# Shaping a nanobody against a RelE/ParE family toxin

A tryptophan sits on a helix of the target, with hydrophobic residues and several arginines nearby. The protein is a type II toxin-antitoxin system RelE/ParE family toxin from Chloroflexota, or possibly one domain of it.

Target: MKRTLYFSPIATTALRLLDRRIVRQIWAVIETLRDDPDLLEYRANSLDPSVYGITVAGDVTIWFEILDEQHAIRILDIEE

Starting nanobody: EVQLVESGGGLVQAGGSLRLSCVASGIDIDDEFLAWYRQPPGNERDWVATIFDDEIKYADSVKGRFTVSRDNAKNTLYLQMNSLEPEDTATYYCWDLFNNIWGQGTLVTVSS

Folding the sequences together gives this model.
């Protein structure tokens, strides 16, 4: 069963500024996170190890939390 | 100013159908990343479907029963809901990802 998605306002604002092709790549990764995060290689954030990161398109990082008790993914930021 | 206004909710018996509308202003829905969400009573909002460009995705729980479409001339996003079940009872919202704007919601109640 796919996880529920939540987006922070920071993440949605960042997505608005990105090229549409990059947004599609990011969304494909987010959908894989919803299905099964274990299918992806992600890393812990050095400042907050409860936050994970995946870099896409070589230089864009998706910062997110895995909320197992809520069966959810929370997208915190999209950073270039 | 960007606004989204949902309509079409109501009371329907199980097995029935409803079509929800989300009328947008201040944006062109063809250029946006739009979604339908629903909030069952006493629960968190759940994703239902997204549409971005020509790609539509559905939650597994509604796949095959719900269909998203849009009418660019009316700047309106639709959610056609068929084979409704009591578990589909919720307030349905449309959402614009890029503007982070929600509509006010429209209540769908499915009675058994």

All structures and binding changes here are computed predictions, not measurements. Numbering is sequential along each chain, not by an antibody scheme. Edited residues belong to the binder, and the residues they touch belong to the target. Each round modifies the running best, initially the starting nanobody.

## Round 1

Problem: L97H alters a CDR3 leucine that rests against F7, L15 and W27. Claim: the variant is predicted to bind better than the running best. Agree or disagree?

Solution: Disagree; it is predicted to bind far worse. No reliable pose emerges. Polar histidine probably suits this hydrophobic patch poorly.

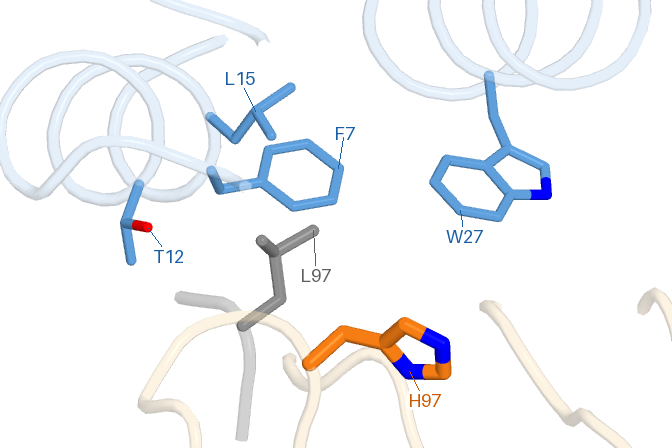
L97H beside target F7, L15 and W27, with the old side chain gray, the new one orange and target residues blue. In every panel, a dashed line is a polar contact in that particular model; a bond that most other predictions lack is treated as absent in the text.

## Round 2

Problem: F33N replaces a CDR1 ring that lies against W27. How does predicted binding shift, if at all?

Solution: It shifts sharply downward, and the binder's placement becomes uncertain. A small amide likely cannot replace the ring's broad contact with tryptophan.

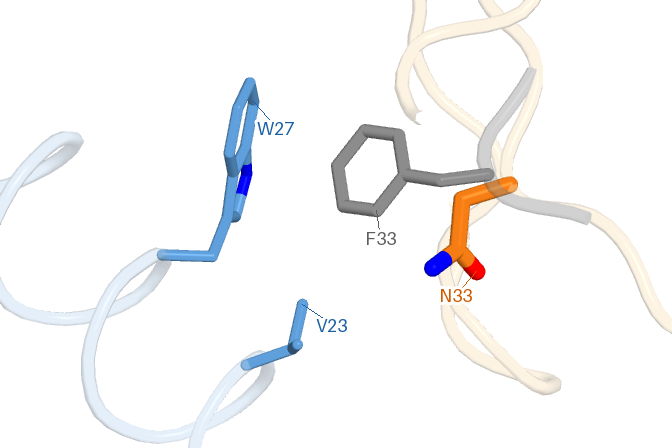
F33N with target V23 and W27.

## Round 3

Problem: Binder L97 touches F7, L15 and W27, while F98 touches L15, R16 and V23. Judge L97K/F98W: does predicted binding drop?

Solution: Yes, steeply, leaving no dependable complex. Burying lysine's charge could be costly, though the bulkier tryptophan may contribute.

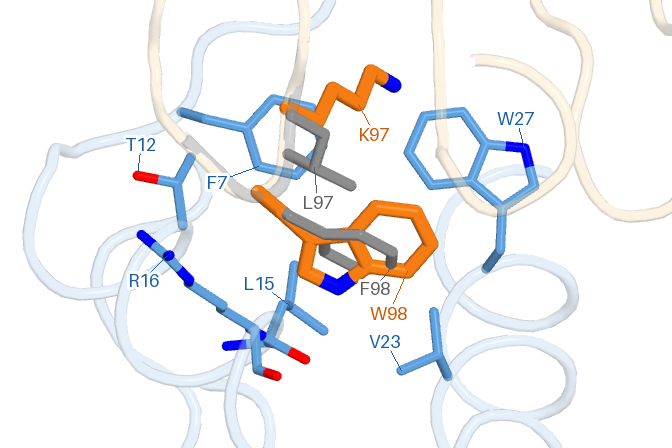
L97K/F98W with target F7, L15, R16, V23 and W27.

## Round 4

Problem: Binder F33 meets W27. In CDR2, F52 lies along R20, V23 and R24, and D53 forms salt bridges with both arginines. Label the predicted effect of F33E/F52M/D53E: beneficial, detrimental or neutral?

Solution: Strongly detrimental, with no trustworthy pose. Placing a charge against W27 is a plausible cause, but the edits cannot be separated.

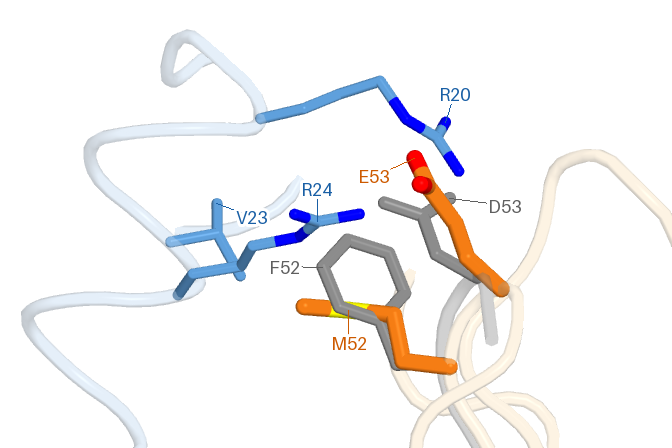
F52M and D53E with target R20, V23 and R24.

## Round 5

Problem: Binder I29 and D30, in CDR1, make no lasting target contact; F52 touches R20, V23 and R24. Should I29L/D30S/F52L be expected to bind worse than the running best?

Solution: No, it is predicted to bind far better and becomes the running best. L29 and S30 still make no lasting contact. L52 keeps R20 and V23, while binder D53 loses its bridge to R24. In the framework, Y37 gains a hydrogen bond to W27 and contact with E31, and E44 reaches K2. The binder may be settling differently, but no single edit can take the credit.

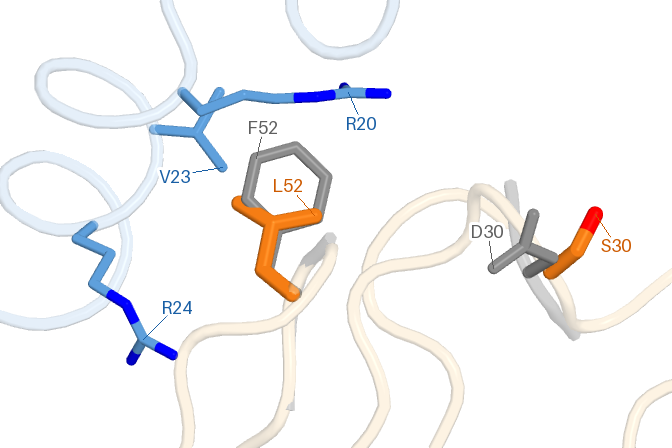
F52L and D30S with target R20, V23 and R24.

## Round 6

Problem: Binder F33 now covers V23, R24 and W27, I56 in CDR2 grazes R24, and F98 meets L15, R16 and V23. Claim: F33Y/I56K/F98W improves predicted binding. Agree or disagree?

Solution: Disagree; predicted binding is far worse, and the pose is unresolved. Larger rings may crowd the helix, or lysine may repel R24.

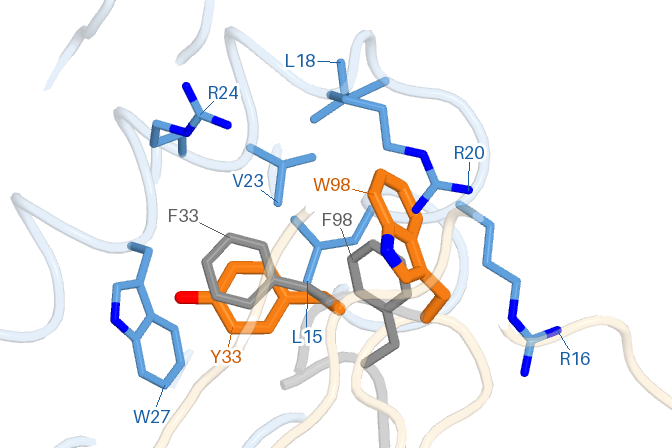
F98W and F33Y with target L15, R16, V23, R24 and W27.

## Round 7

Problem: Binder D31, in CDR1, brushes R20, and D53 pairs with its charge. E55, in CDR2, holds R24 through packing, a salt bridge and a backbone hydrogen bond. Which way, if any, does D31F/D53E/E55L move predicted binding?

Solution: Far downward, with no convincing placement. Removing two acids beside the target's arginines probably weakens electrostatic attraction.

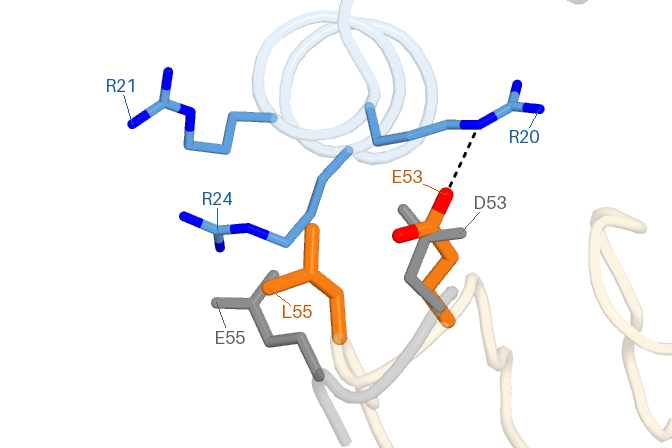
E55L and D53E with target R20, R21 and R24.

## Round 8

Problem: Binder F33 covers V23, R24 and W27, I51 in CDR2 skims R24, and N100 in CDR3 touches F7. Judge F33V/I51V/N100L: does predicted binding fall?

Solution: Yes, greatly, and the docking becomes unreliable. Valine may be too short to cover W27, although either accompanying edit could matter.

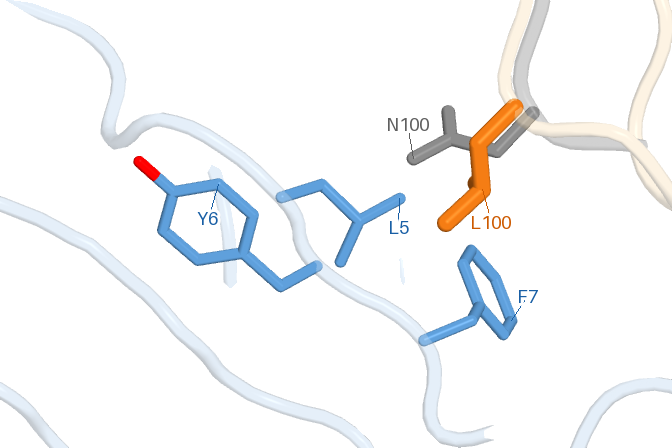
N100L with target L5, Y6 and F7.

## Round 9

Problem: In the running best, L97 touches F7 and L15. Choose a label for the predicted effect of L97F: beneficial, detrimental or neutral.

Solution: Beneficial, and this variant becomes the running best. F97 keeps those contacts and adds W27 and I30, while binder W95 gains L5. The larger nonpolar ring appears to fill the space between the target's strand and helices more completely.

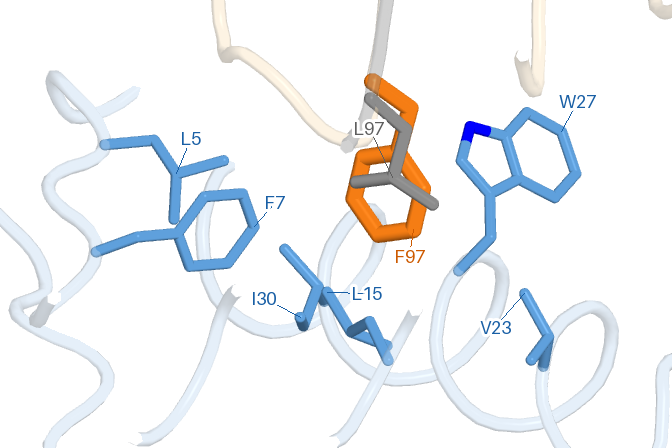
L97F with target F7, L15, W27 and I30.

## Round 10

Problem: In CDR3, W95 rests on L5, and F98 on L15, R16 and V23. Would you expect W95D/F98L to bind worse than the running best?

Solution: Yes, far worse in the prediction, which finds no settled pose. Both edits shrink hydrophobic surfaces and one adds charge, so either could be responsible.

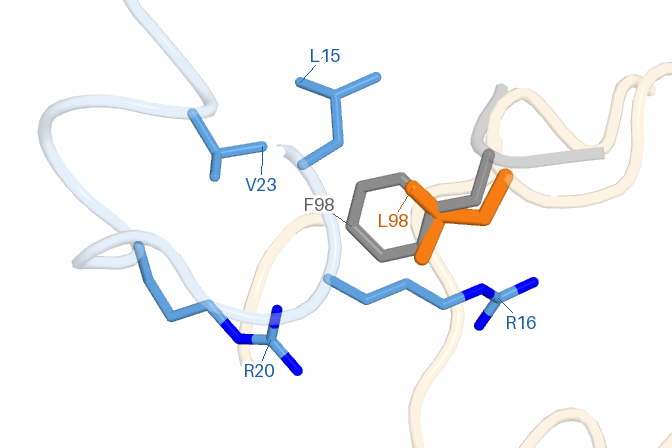
F98L with target L15, R16, R20 and V23.

## Round 11

Problem: Binder D31 lightly touches R20, and D53 forms a salt bridge with it. Claim: D31N/D53E is a better predicted binder. Agree or disagree?

Solution: Disagree; it is predicted to be about equal, so the running best stays. N31 makes no lasting contact, while E53 keeps the bridge and lies against R20. That flexible arginine apparently accommodates either acid.

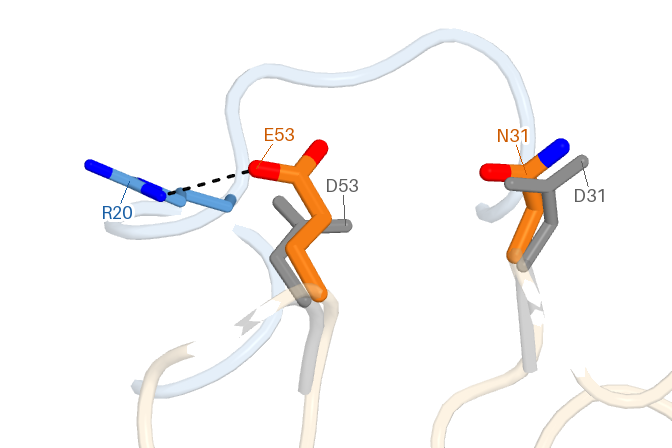
D53E and D31N with target R20.

## Round 12

Problem: Binder F33 contacts V23, R24 and W27; L52 contacts R20, V23 and R24; D53 bridges to R20. Can you tell how predicted binding shifts with F33L/L52P/D53N?

Solution: It shifts far downward, with no credible pose. The variant loses a ring and a charge, and proline may distort CDR2. Their shares are unknown.

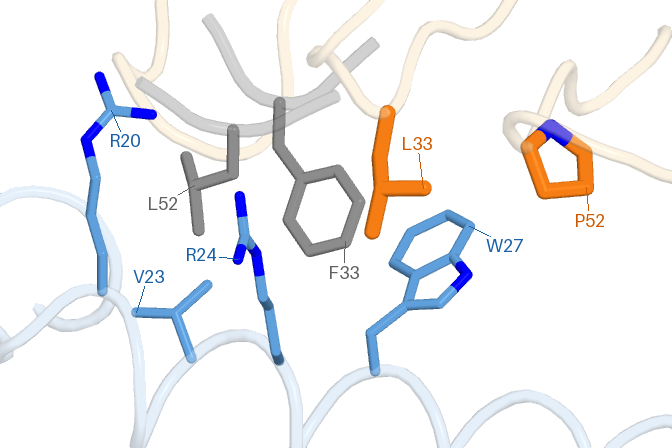
F33L and L52P with target R20, V23, R24 and W27.

## Round 13

Problem: Binder I51 makes only glancing contact with R24. Judge I51G: does predicted binding drop?

Solution: Yes, sharply. G51 has no lasting target contact. Binder T50 loses its hydrogen bond to R24, and R45 its backbone hydrogen bond to K2. Binder F97 gains V23, and D46 moves away from the like-charged E31, but these do not compensate. Isoleucine probably supports CDR2 from within, a role glycine cannot fill.

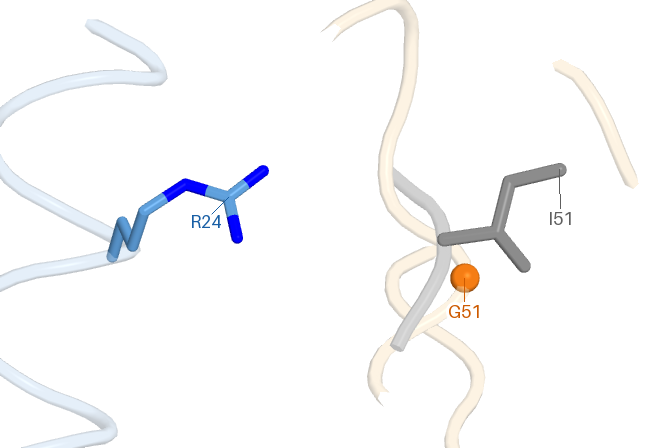
I51G with target R24.

## Round 14

Problem: Binder F33 lies on V23, R24 and W27, and F98 on L15, R16 and V23. Is F33Y/F98P predicted to be beneficial, detrimental or neutral?

Solution: Severely detrimental, and the binding position is unclear. Proline removes a ring and constrains CDR3, while tyrosine's hydroxyl may also fit poorly.

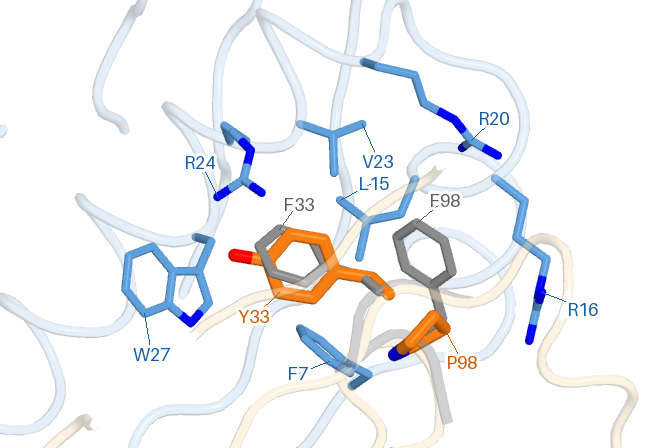
F98P and F33Y with target L15, R16, V23, R24 and W27.

## Round 15

Problem: Binder E55 holds R24 through both side chain and backbone, and F97 touches F7, L15, W27 and I30. Should E55D/F97L be expected to bind worse than the running best?

Solution: Yes, predicted binding is far worse. D55 keeps the salt bridge and packing but loses the backbone hydrogen bond, and L97 retains only L15. Binder W95 moves from L5 to F7, while E44 and R45 lose hydrogen bonds to K2. Undoing round 9 likely explains part of the loss; the shorter acid may add to it.

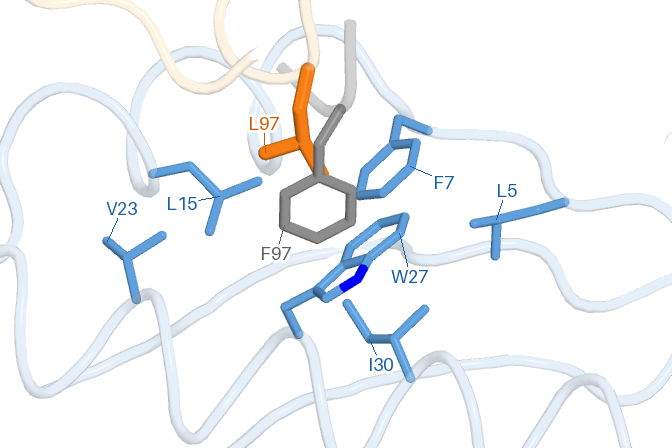
F97L with target F7, L15, W27 and I30.

## Round 16

Problem: In CDR2, L52 meets R20, V23 and R24, and K57 lies against R24. Claim: L52F/K57T is predicted to outperform the running best. Agree or disagree?

Solution: Agree, it is predicted to bind better and becomes the running best. The restored F52 touches R20 and V23, while T57 only grazes R24. Removing a positive charge beside arginine may help, as may the ring, but neither edit is isolated.

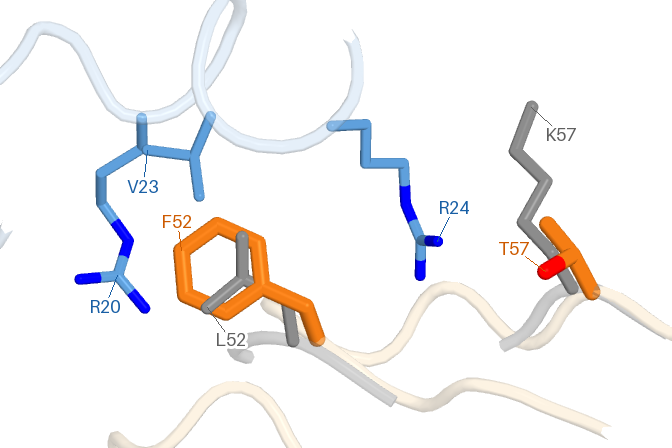
L52F/K57T with target R20, V23 and R24.

## Round 17

Problem: Binder F33 covers V23, R24 and W27; F97 covers F7, L15, W27 and I30; F98 covers L15, R16 and V23. How does F33W/F97W/F98Y shift predicted binding, if at all?

Solution: Steeply downward, with no well-defined complex. All three rings grow and gain polar groups, which this surface may be unable to accommodate together.

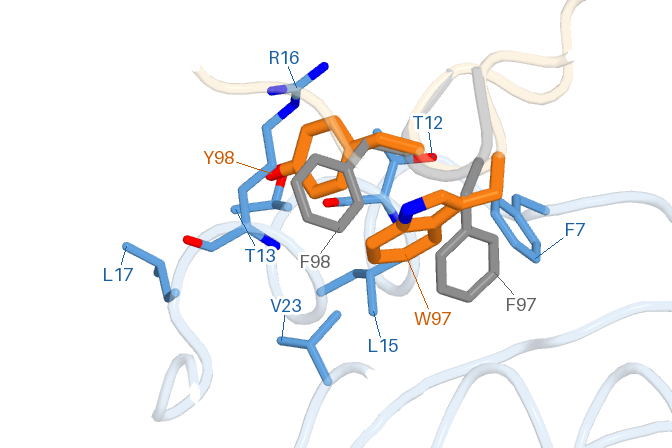
F97W and F98Y with target F7, L15, R16 and V23.

## Round 18

Problem: Binder F52 rests against R20 and V23. Judge F52Y: does predicted binding drop?

Solution: No, it holds about steady, and the running best is unchanged. Y52 keeps the same contacts, so its hydroxyl may simply face solvent.

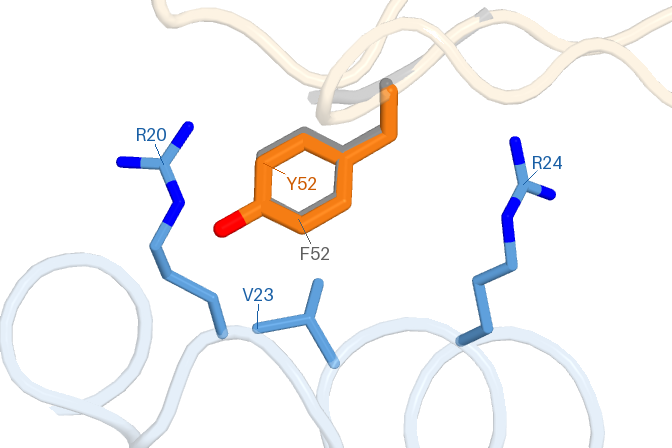
F52Y with target R20, V23 and R24.

## Round 19

Problem: In CDR1, I27 brushes R16, and F33 covers V23, R24 and W27. Label the predicted effect of I27Y/F33Y: beneficial, detrimental or neutral?

Solution: Heavily detrimental, with no reliable placement. Every variant containing F33Y fares badly, suggesting an unwelcome hydroxyl, but that edit never appears alone.

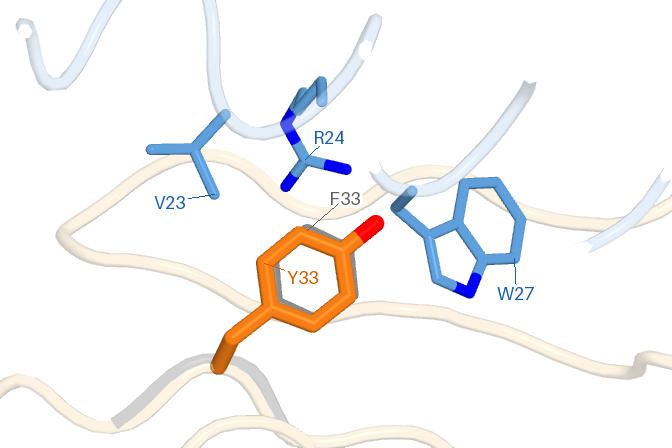
F33Y with target V23, R24 and W27.

## What this target wants

The overall best comes from round 16 and carries I29L, D30S, K57T and L97F, with position 52 back at phenylalanine. Its modelled interface is confident, and it is predicted to bind far better than the start.

Final nanobody: EVQLVESGGGLVQAGGSLRLSCVASGIDLSDEFLAWYRQPPGNERDWVATIFDDEITYADSVKGRFTVSRDNAKNTLYLQMNSLEPEDTATYYCWDFFNNIWGQGTLVTVSS

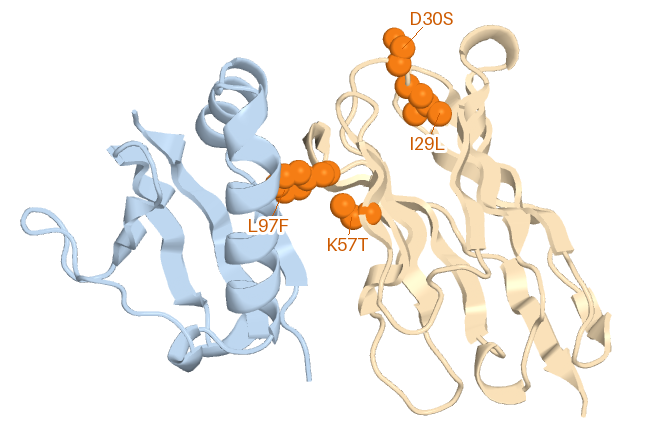
The whole final complex, with the target pale blue, the binder pale orange and side chains that differ from the start as orange spheres.

The predictions favor an aromatic center. Binder F97 spans target F7, L15, W27 and I30 and outperforms leucine. Binder F33 covers V23, R24 and W27, F98 covers L15, R16 and V23, and W95 meets L5 and W27. Every variant replacing these aromatics fares far worse, although most contain several edits. Position 52 is more forgiving, accepting phenylalanine or tyrosine.

Around this center, the predictions favor acids facing the target's arginines: binder E32 at R16, aspartate or glutamate at 53 for R20, and E55 at R24. Binder N99, N100 and T50 hydrogen-bond to R16, the L5 backbone and R24, respectively. The framework participates too, with Y37 and W47 at target W27, and E44, R45 and D46 at the target's N-terminus.

The predictions argue against polar replacements at binder positions 33 and 97, enlarging the central rings together, stripping acids from beside the arginines, and glycine at 51, where isoleucine appears to matter despite hardly touching the target.